Our target is an addiction module antidote protein of the HigA family, the antitoxin of a bacterial toxin-antitoxin pair. The site is mostly helical, with a row of acidic side chains beside a hydrophobic patch.

Here is the target: MNSLRNKNRKPTHPGAILREDALPELGITQGEFADRLGVSRRTVSEILHERRPVTPDMAIRLGKLLGNGAGLWLRMQQSVDVWTLEQQGDYAHIRQLKAA

And here is the starting binder, a nanobody: EVQLLESGGGEVQPGGSLRLSCAASGFTISSYITSWYRQAPGKQREWVSVISKAGHTMYAESVKGRFTISRDNAKNTLYLQMSSLRAEDTAVYYCARRLSLFDPNSVDSWGQGTLVTVKP

Every structure and outcome that follows is a computational prediction, with nothing measured. Numbering is sequential along each chain.

At the outset, the binder's CDR2 lies against the target's acidic E20 and D21 and hydrophobic I17, L72 and M76. CDR3 meets target D21, A22 and W73, and framework E61 forms a salt bridge with target R75. Each variant is compared with the best design so far, the parent sequence.

We begin with three binder replacements together: I33->Y, H56->E and F102->V. In CDR1, I33 grazes target E25. In CDR2, H56 rests against target T12, A16, I17 and E20, hydrogen bonding to E20. In CDR3, F102 touches target A22 and W73. The modelled interface deteriorates sharply, leaving no reliable pose. A glutamate beside target E20 could be repelled, and valine may be too small, but we cannot separate the effects.

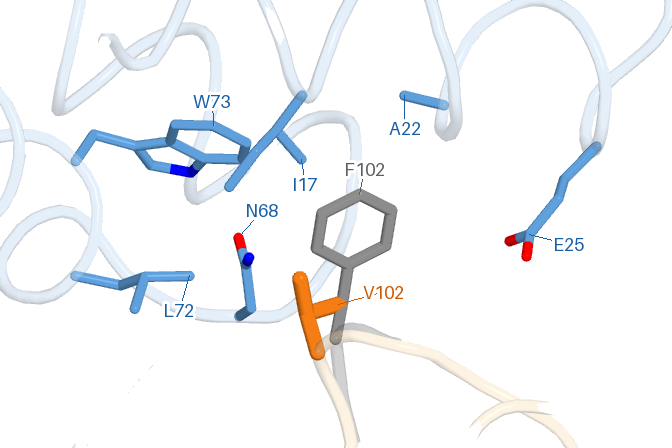
F102->V laid onto the earlier pose near target A22 and W73, with the old side chain gray, the new orange and the target's residues blue. Only one of the repeated predictions is pictured each time, with dashes for its possible hydrogen bonds; some don't hold up in repeat predictions, and the text doesn't count them.

Next comes F102->Q alone, replacing the ring that touches target A22 and W73. Computed binding goes down steeply, and the binder cannot be placed with confidence. A polar amide is probably a poor partner for that nonpolar surface.

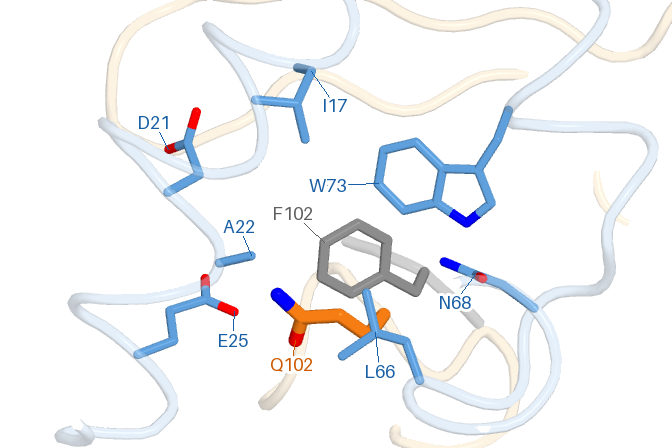
F102->Q with target A22, L66 and W73.

Now consider S52->R in CDR2, where the serine sits against target D21 and hydrogen bonds to it. The calculation strongly disfavors this variant and gives no dependable pose. Arginine complements aspartate in charge, but there may be no room for it.

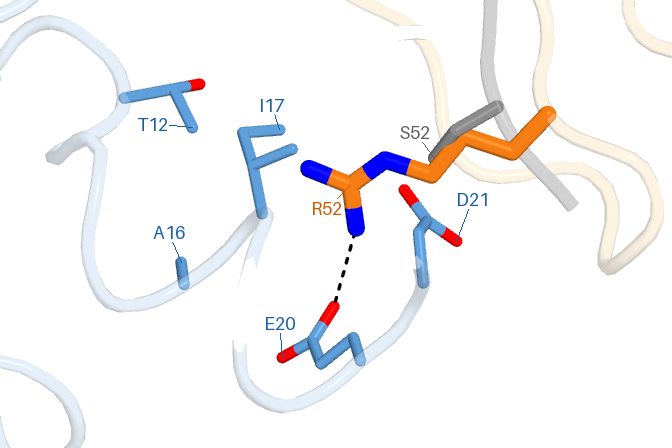
S52->R near target I17, E20 and D21.

With F102->N, a short amide replaces the ring at target A22 and W73. This variant is predicted to bind far more weakly, and its placement is uncertain. As with glutamine, lost hydrophobic contact is the likely cause.

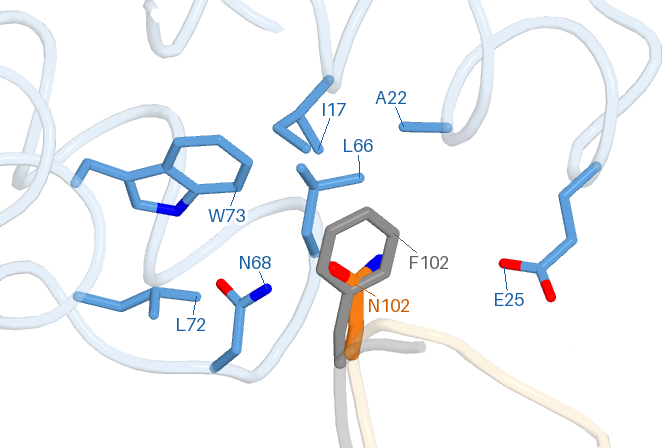
F102->N with target A22, N68 and W73.

S52->N exchanges the hydroxyl bonded to target D21 for an amide. The modelled interface deteriorates greatly, with no trustworthy pose to inspect. Asparagine can also donate hydrogen bonds, so serine's size and reach may be what counts.

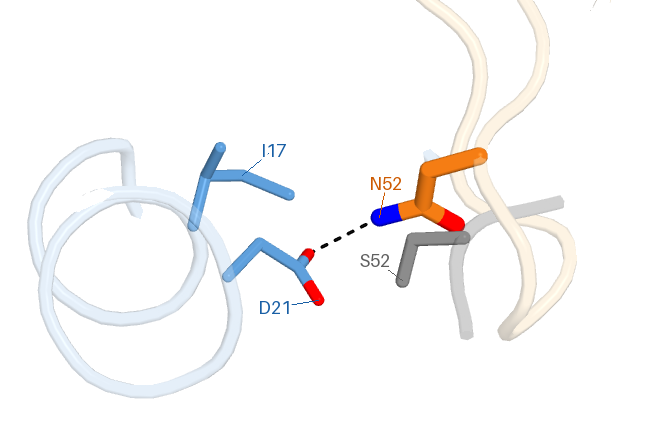
S52->N beside target I17 and D21.

In CDR3, L101->H replaces a leucine lying against target D21. Computed binding falls a long way, and no clear arrangement emerges. Perhaps the flat, polar ring fits less well than a branched hydrocarbon.

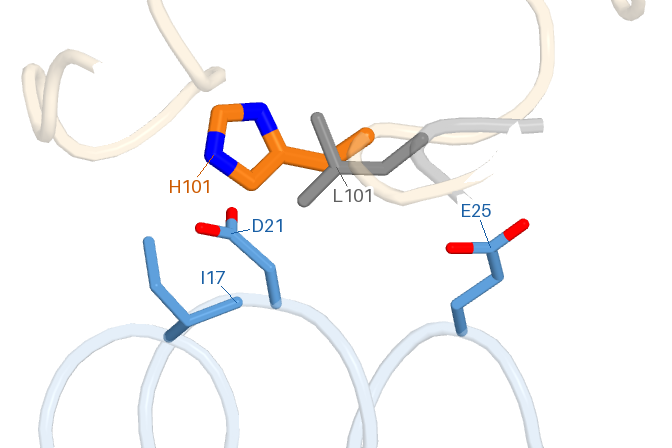
L101->H with target I17, D21 and E25.

D103->N removes a charge from a CDR3 position that has no lasting contact with the target. The modelled interface improves, and this becomes the parent sequence. N103 makes no steady contact either, so direct contacts don't explain the gain. One possibility is less long-range repulsion from the acidic site.

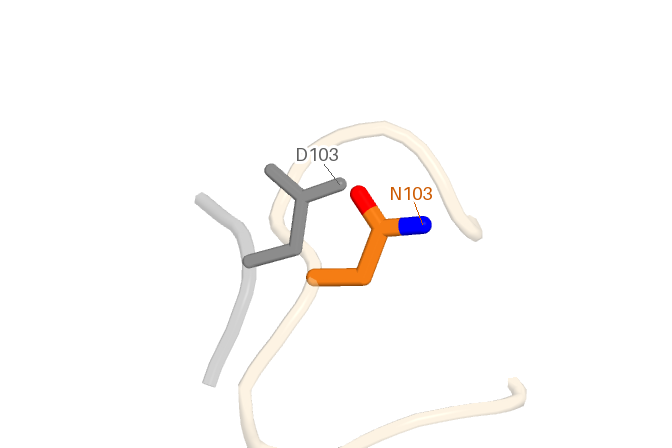
D103->N, with no target residue close enough to draw.

S52->K puts a long, positive side chain where serine bonds to target D21. It is heavily disfavored by the calculation, which finds no convincing pose. Lysine, arginine and asparagine are all larger than serine, which suggests crowding.

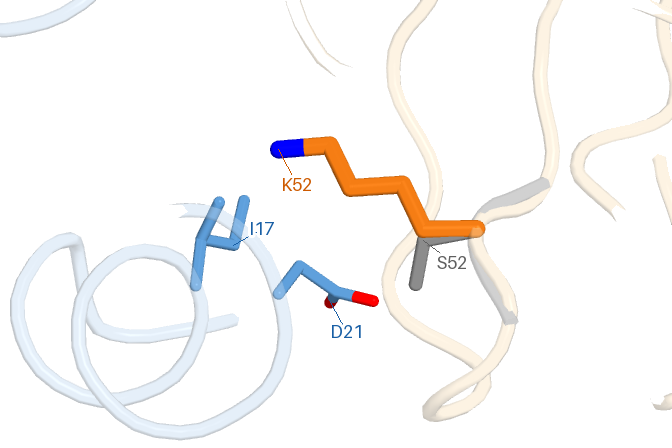
S52->K laid onto the earlier pose, beside target I17 and D21.

Over in CDR1, S31->K changes a residue with no consistent target contact. Computed binding is essentially unchanged, so the parent sequence stays. The lysine finds no partner either, and its charge is probably too remote to matter.

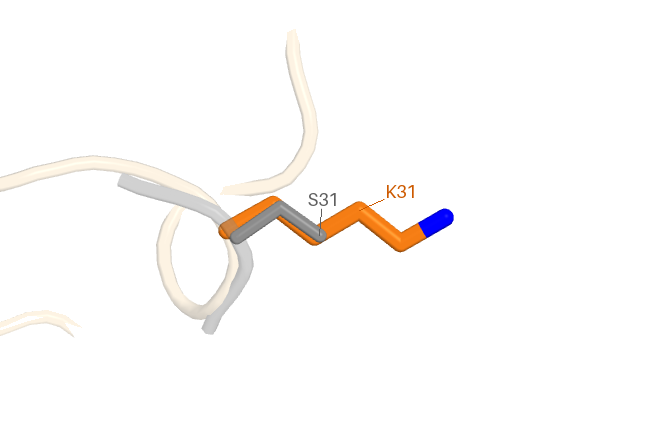
S31->K, with no target residue within drawing range.

I33->V trims the side chain that grazes target E25. The calculation rates it about level with the parent sequence, and isoleucine stays. Valine has no steady contact. Elsewhere, binder F102 loses touch with target N68, while binder K64 no longer sits near the like-charged target R75. These changes may be minor, or may cancel.

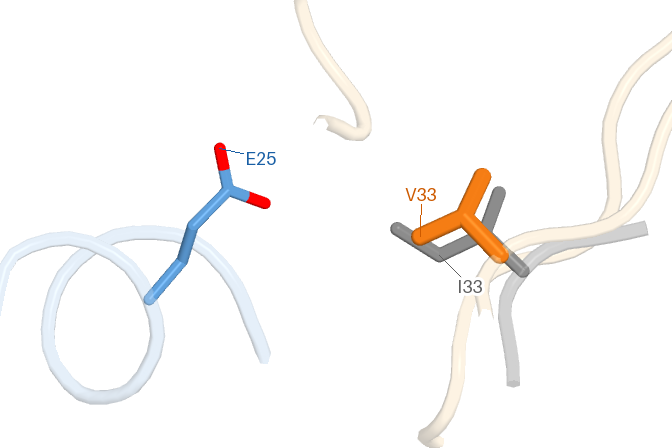
I33->V near target E25.

Back in CDR2, A54->Y enlarges a residue whose backbone hydrogen bonds to target D21. Much weaker binding is predicted, without a reliable pose. The bulky ring may keep the loop from approaching the target helix.

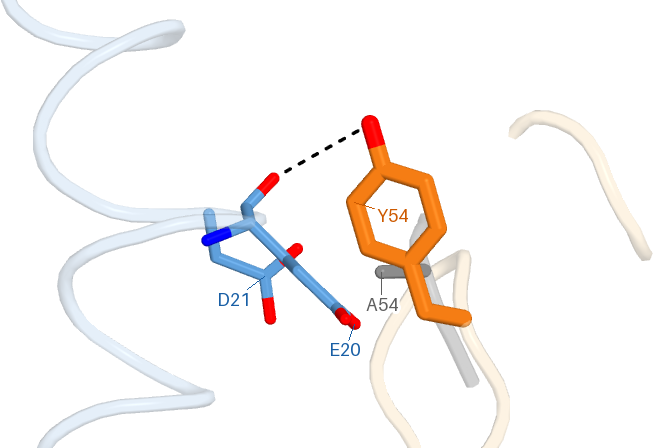
A54->Y beside target E20 and D21.

A54->K puts a flexible, positive side chain at that same backbone contact with target D21. Computed binding goes down. Lysine leans against D21, but the backbone hydrogen bond is gone, and the opposite charge apparently fails to compensate.

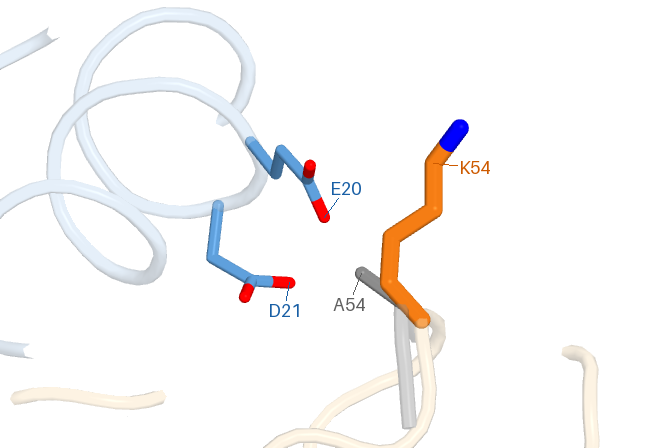
A54->K beside target E20 and D21.

The next variant combines S52->G, A54->R and S100->T. In the parent sequence, S52 and the A54 backbone hydrogen bond to target D21, and S100 in CDR3 does so to target E25. The modelled interface deteriorates severely, and the pose is unresolved. Glycine lacks the hydroxyl, and arginine brings bulk to position 54, but no single replacement can take the blame.

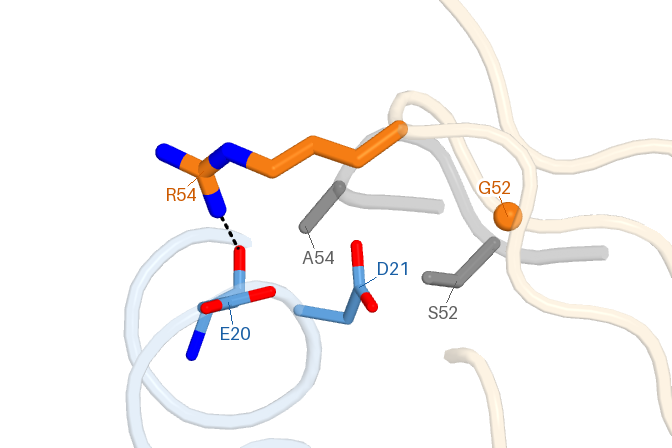
A54->R and S52->G with target E20 and D21.

F102->W enlarges the ring that, in the current parent sequence, touches target I17, A22, N68 and W73. The variant is predicted to bind more weakly. Tryptophan keeps only A22. Its neighbor, binder L101, loses a backbone hydrogen bond to target E25, and binder K64 parts from target R75. Taken with the amide variants, this suggests a patch suited to a nonpolar ring of phenylalanine's size.

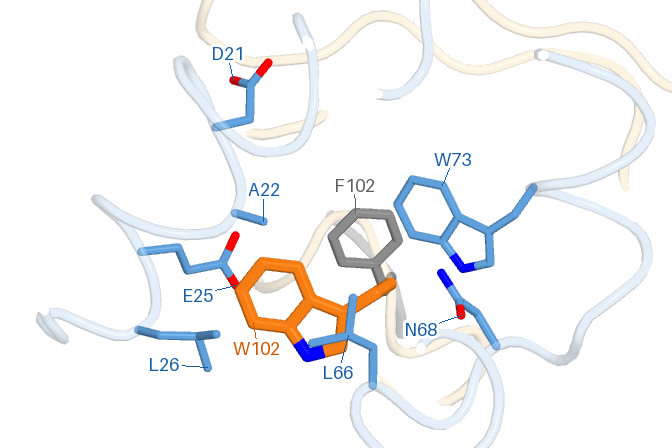
F102->W with target A22, E25, N68 and W73.

L99->V shortens a CDR3 residue that only brushes target E25. Computed binding holds steady, and the replacement is not carried forward. Valine brushes E25 just as lightly, so this position seems peripheral.

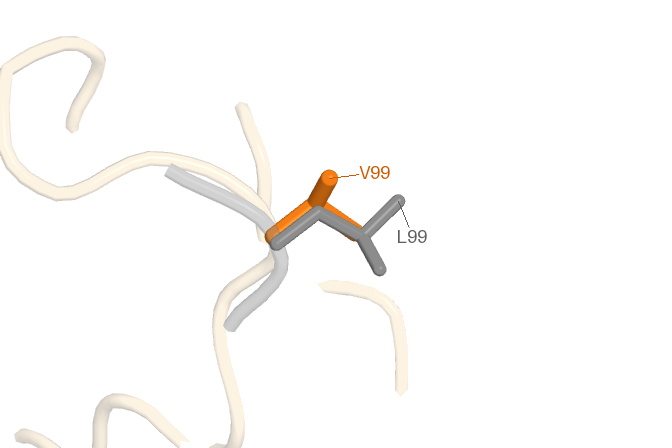
L99->V, with no target residue near enough to show.

L101->H now returns, with N103 in place. Here the leucine touches target D21, and its backbone hydrogen bonds to target E25. The calculation disfavors the variant, though by a smaller margin than before. Histidine keeps both contacts, but other binder residues shift: F102 gains target D21 and E25 and loses N68, S52 no longer nestles against target D21, and A54 loses its backbone bond to it. The cost may therefore lie in disturbing the neighbors.

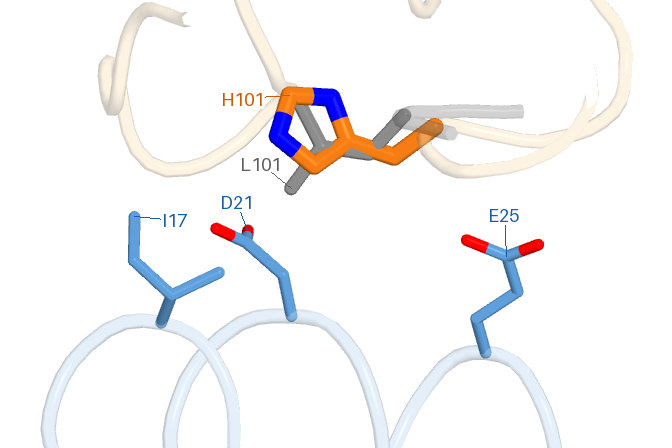
L101->H near target I17, D21 and E25.

Now take A54->S, H56->N and M58->F together in CDR2. The A54 backbone bonds to target D21; H56 touches target T12, A16, I17 and E20, bonding to E20; and M58 lies against target I17 and L72. This variant is predicted to bind more tightly and becomes the parent sequence. S54 hydrogen bonds to target D21, N56 touches target I17 and bonds to E20 and D21, and F58 covers target I17 and L72. The gain comes although binder S52 loses its snug fit against target D21, and binder E61 loses target R75, salt bridge included. A small hydroxyl by the acid and a ring on the hydrophobic patch are both plausible contributors, but neither is isolated.

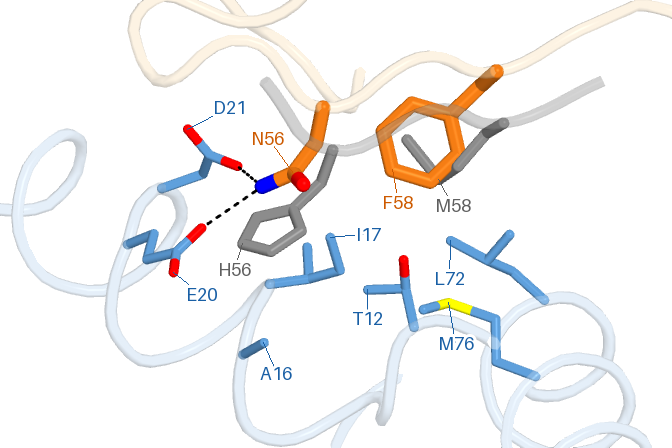
H56->N and M58->F with target I17, E20, D21 and L72.

N56->H restores histidine where asparagine touches target I17 and bonds to E20 and D21. Computed binding goes up, giving a new parent sequence. Histidine keeps the I17 contact and the E20 bond but lacks the bond to D21, so the contacts don't explain the gain; its ring may simply fit better. The previous improvement thus probably comes from S54, F58 or both.

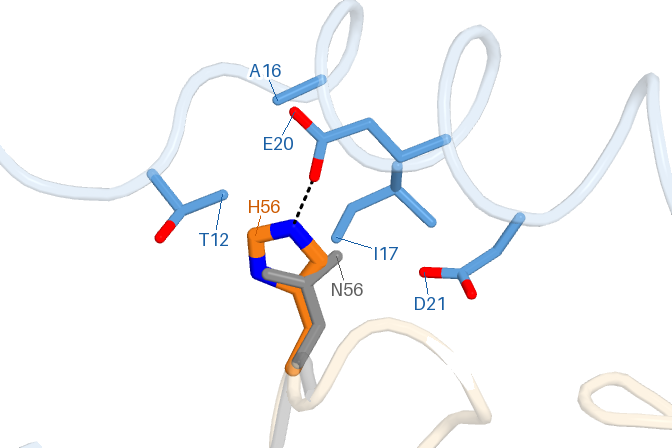
N56->H with target I17, E20 and D21.

F58->L swaps the ring lying against target I17 and L72 for a branched side chain. The modelled interface deteriorates, and phenylalanine stays. Leucine touches target I17 and M76 but loses L72. Binder S52, H56 and E61 regain close contact with target D21, A16 and R75, respectively, yet spanning I17 and L72 with a broad ring appears to be worth more.

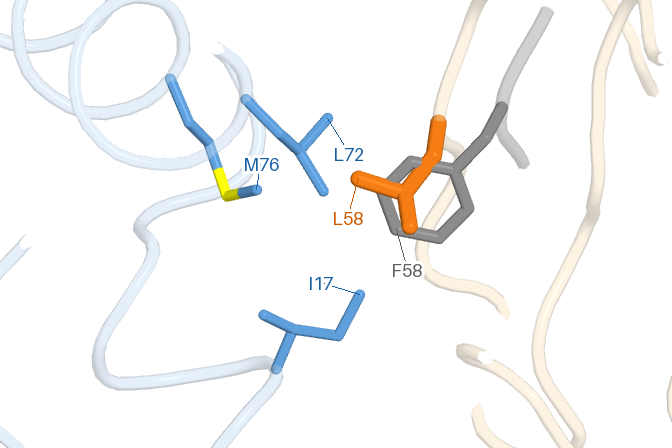
F58->L with target I17, L72 and M76.

The best design overall is the variant with histidine restored, which differs from the start by A54->S, M58->F and D103->N. The calculation favors it greatly over the starting nanobody, although confidence in its interface is only moderate.

Here is its sequence: EVQLLESGGGEVQPGGSLRLSCAASGFTISSYITSWYRQAPGKQREWVSVISKSGHTFYAESVKGRFTISRDNAKNTLYLQMSSLRAEDTAVYYCARRLSLFNPNSVDSWGQGTLVTVKP

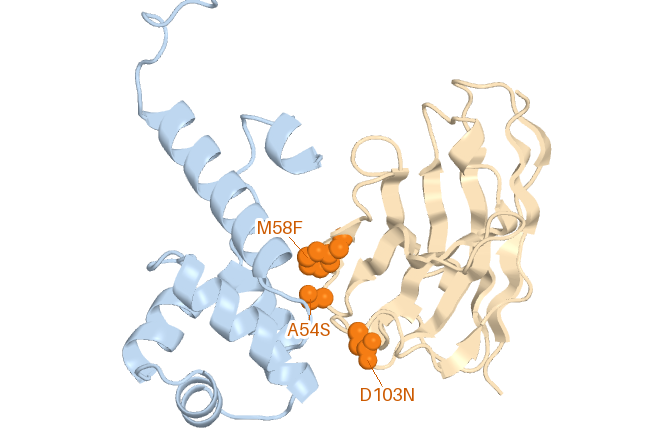
The whole final complex, with the target pale blue, the binder pale orange and the side chains that differ from the start as orange spheres.

So what does this target want? Along its acidic row, the predictions favor compact hydrogen bond donors: binder S52 and S54 at target D21, H56 at target E20, and S100 and the L101 backbone at target E25, with that leucine's side chain retained. On the hydrophobic patch they favor phenylalanines, with binder F58 over target I17 and L72, and F102 among target A22, L66, N68 and W73. At binder position 103, away from direct contact, they prefer neutral asparagine to aspartate.

The predictions disfavor anything tried that is larger than serine at binder positions 52 and 54, as well as leucine at 58, histidine at 101, and amides or tryptophan at 102. They are indifferent to the single replacements at 31, 33 and 99. Acidic as the site is, no variant that adds lysine or arginine improves computed binding, so close fit appears to matter more than opposite charge.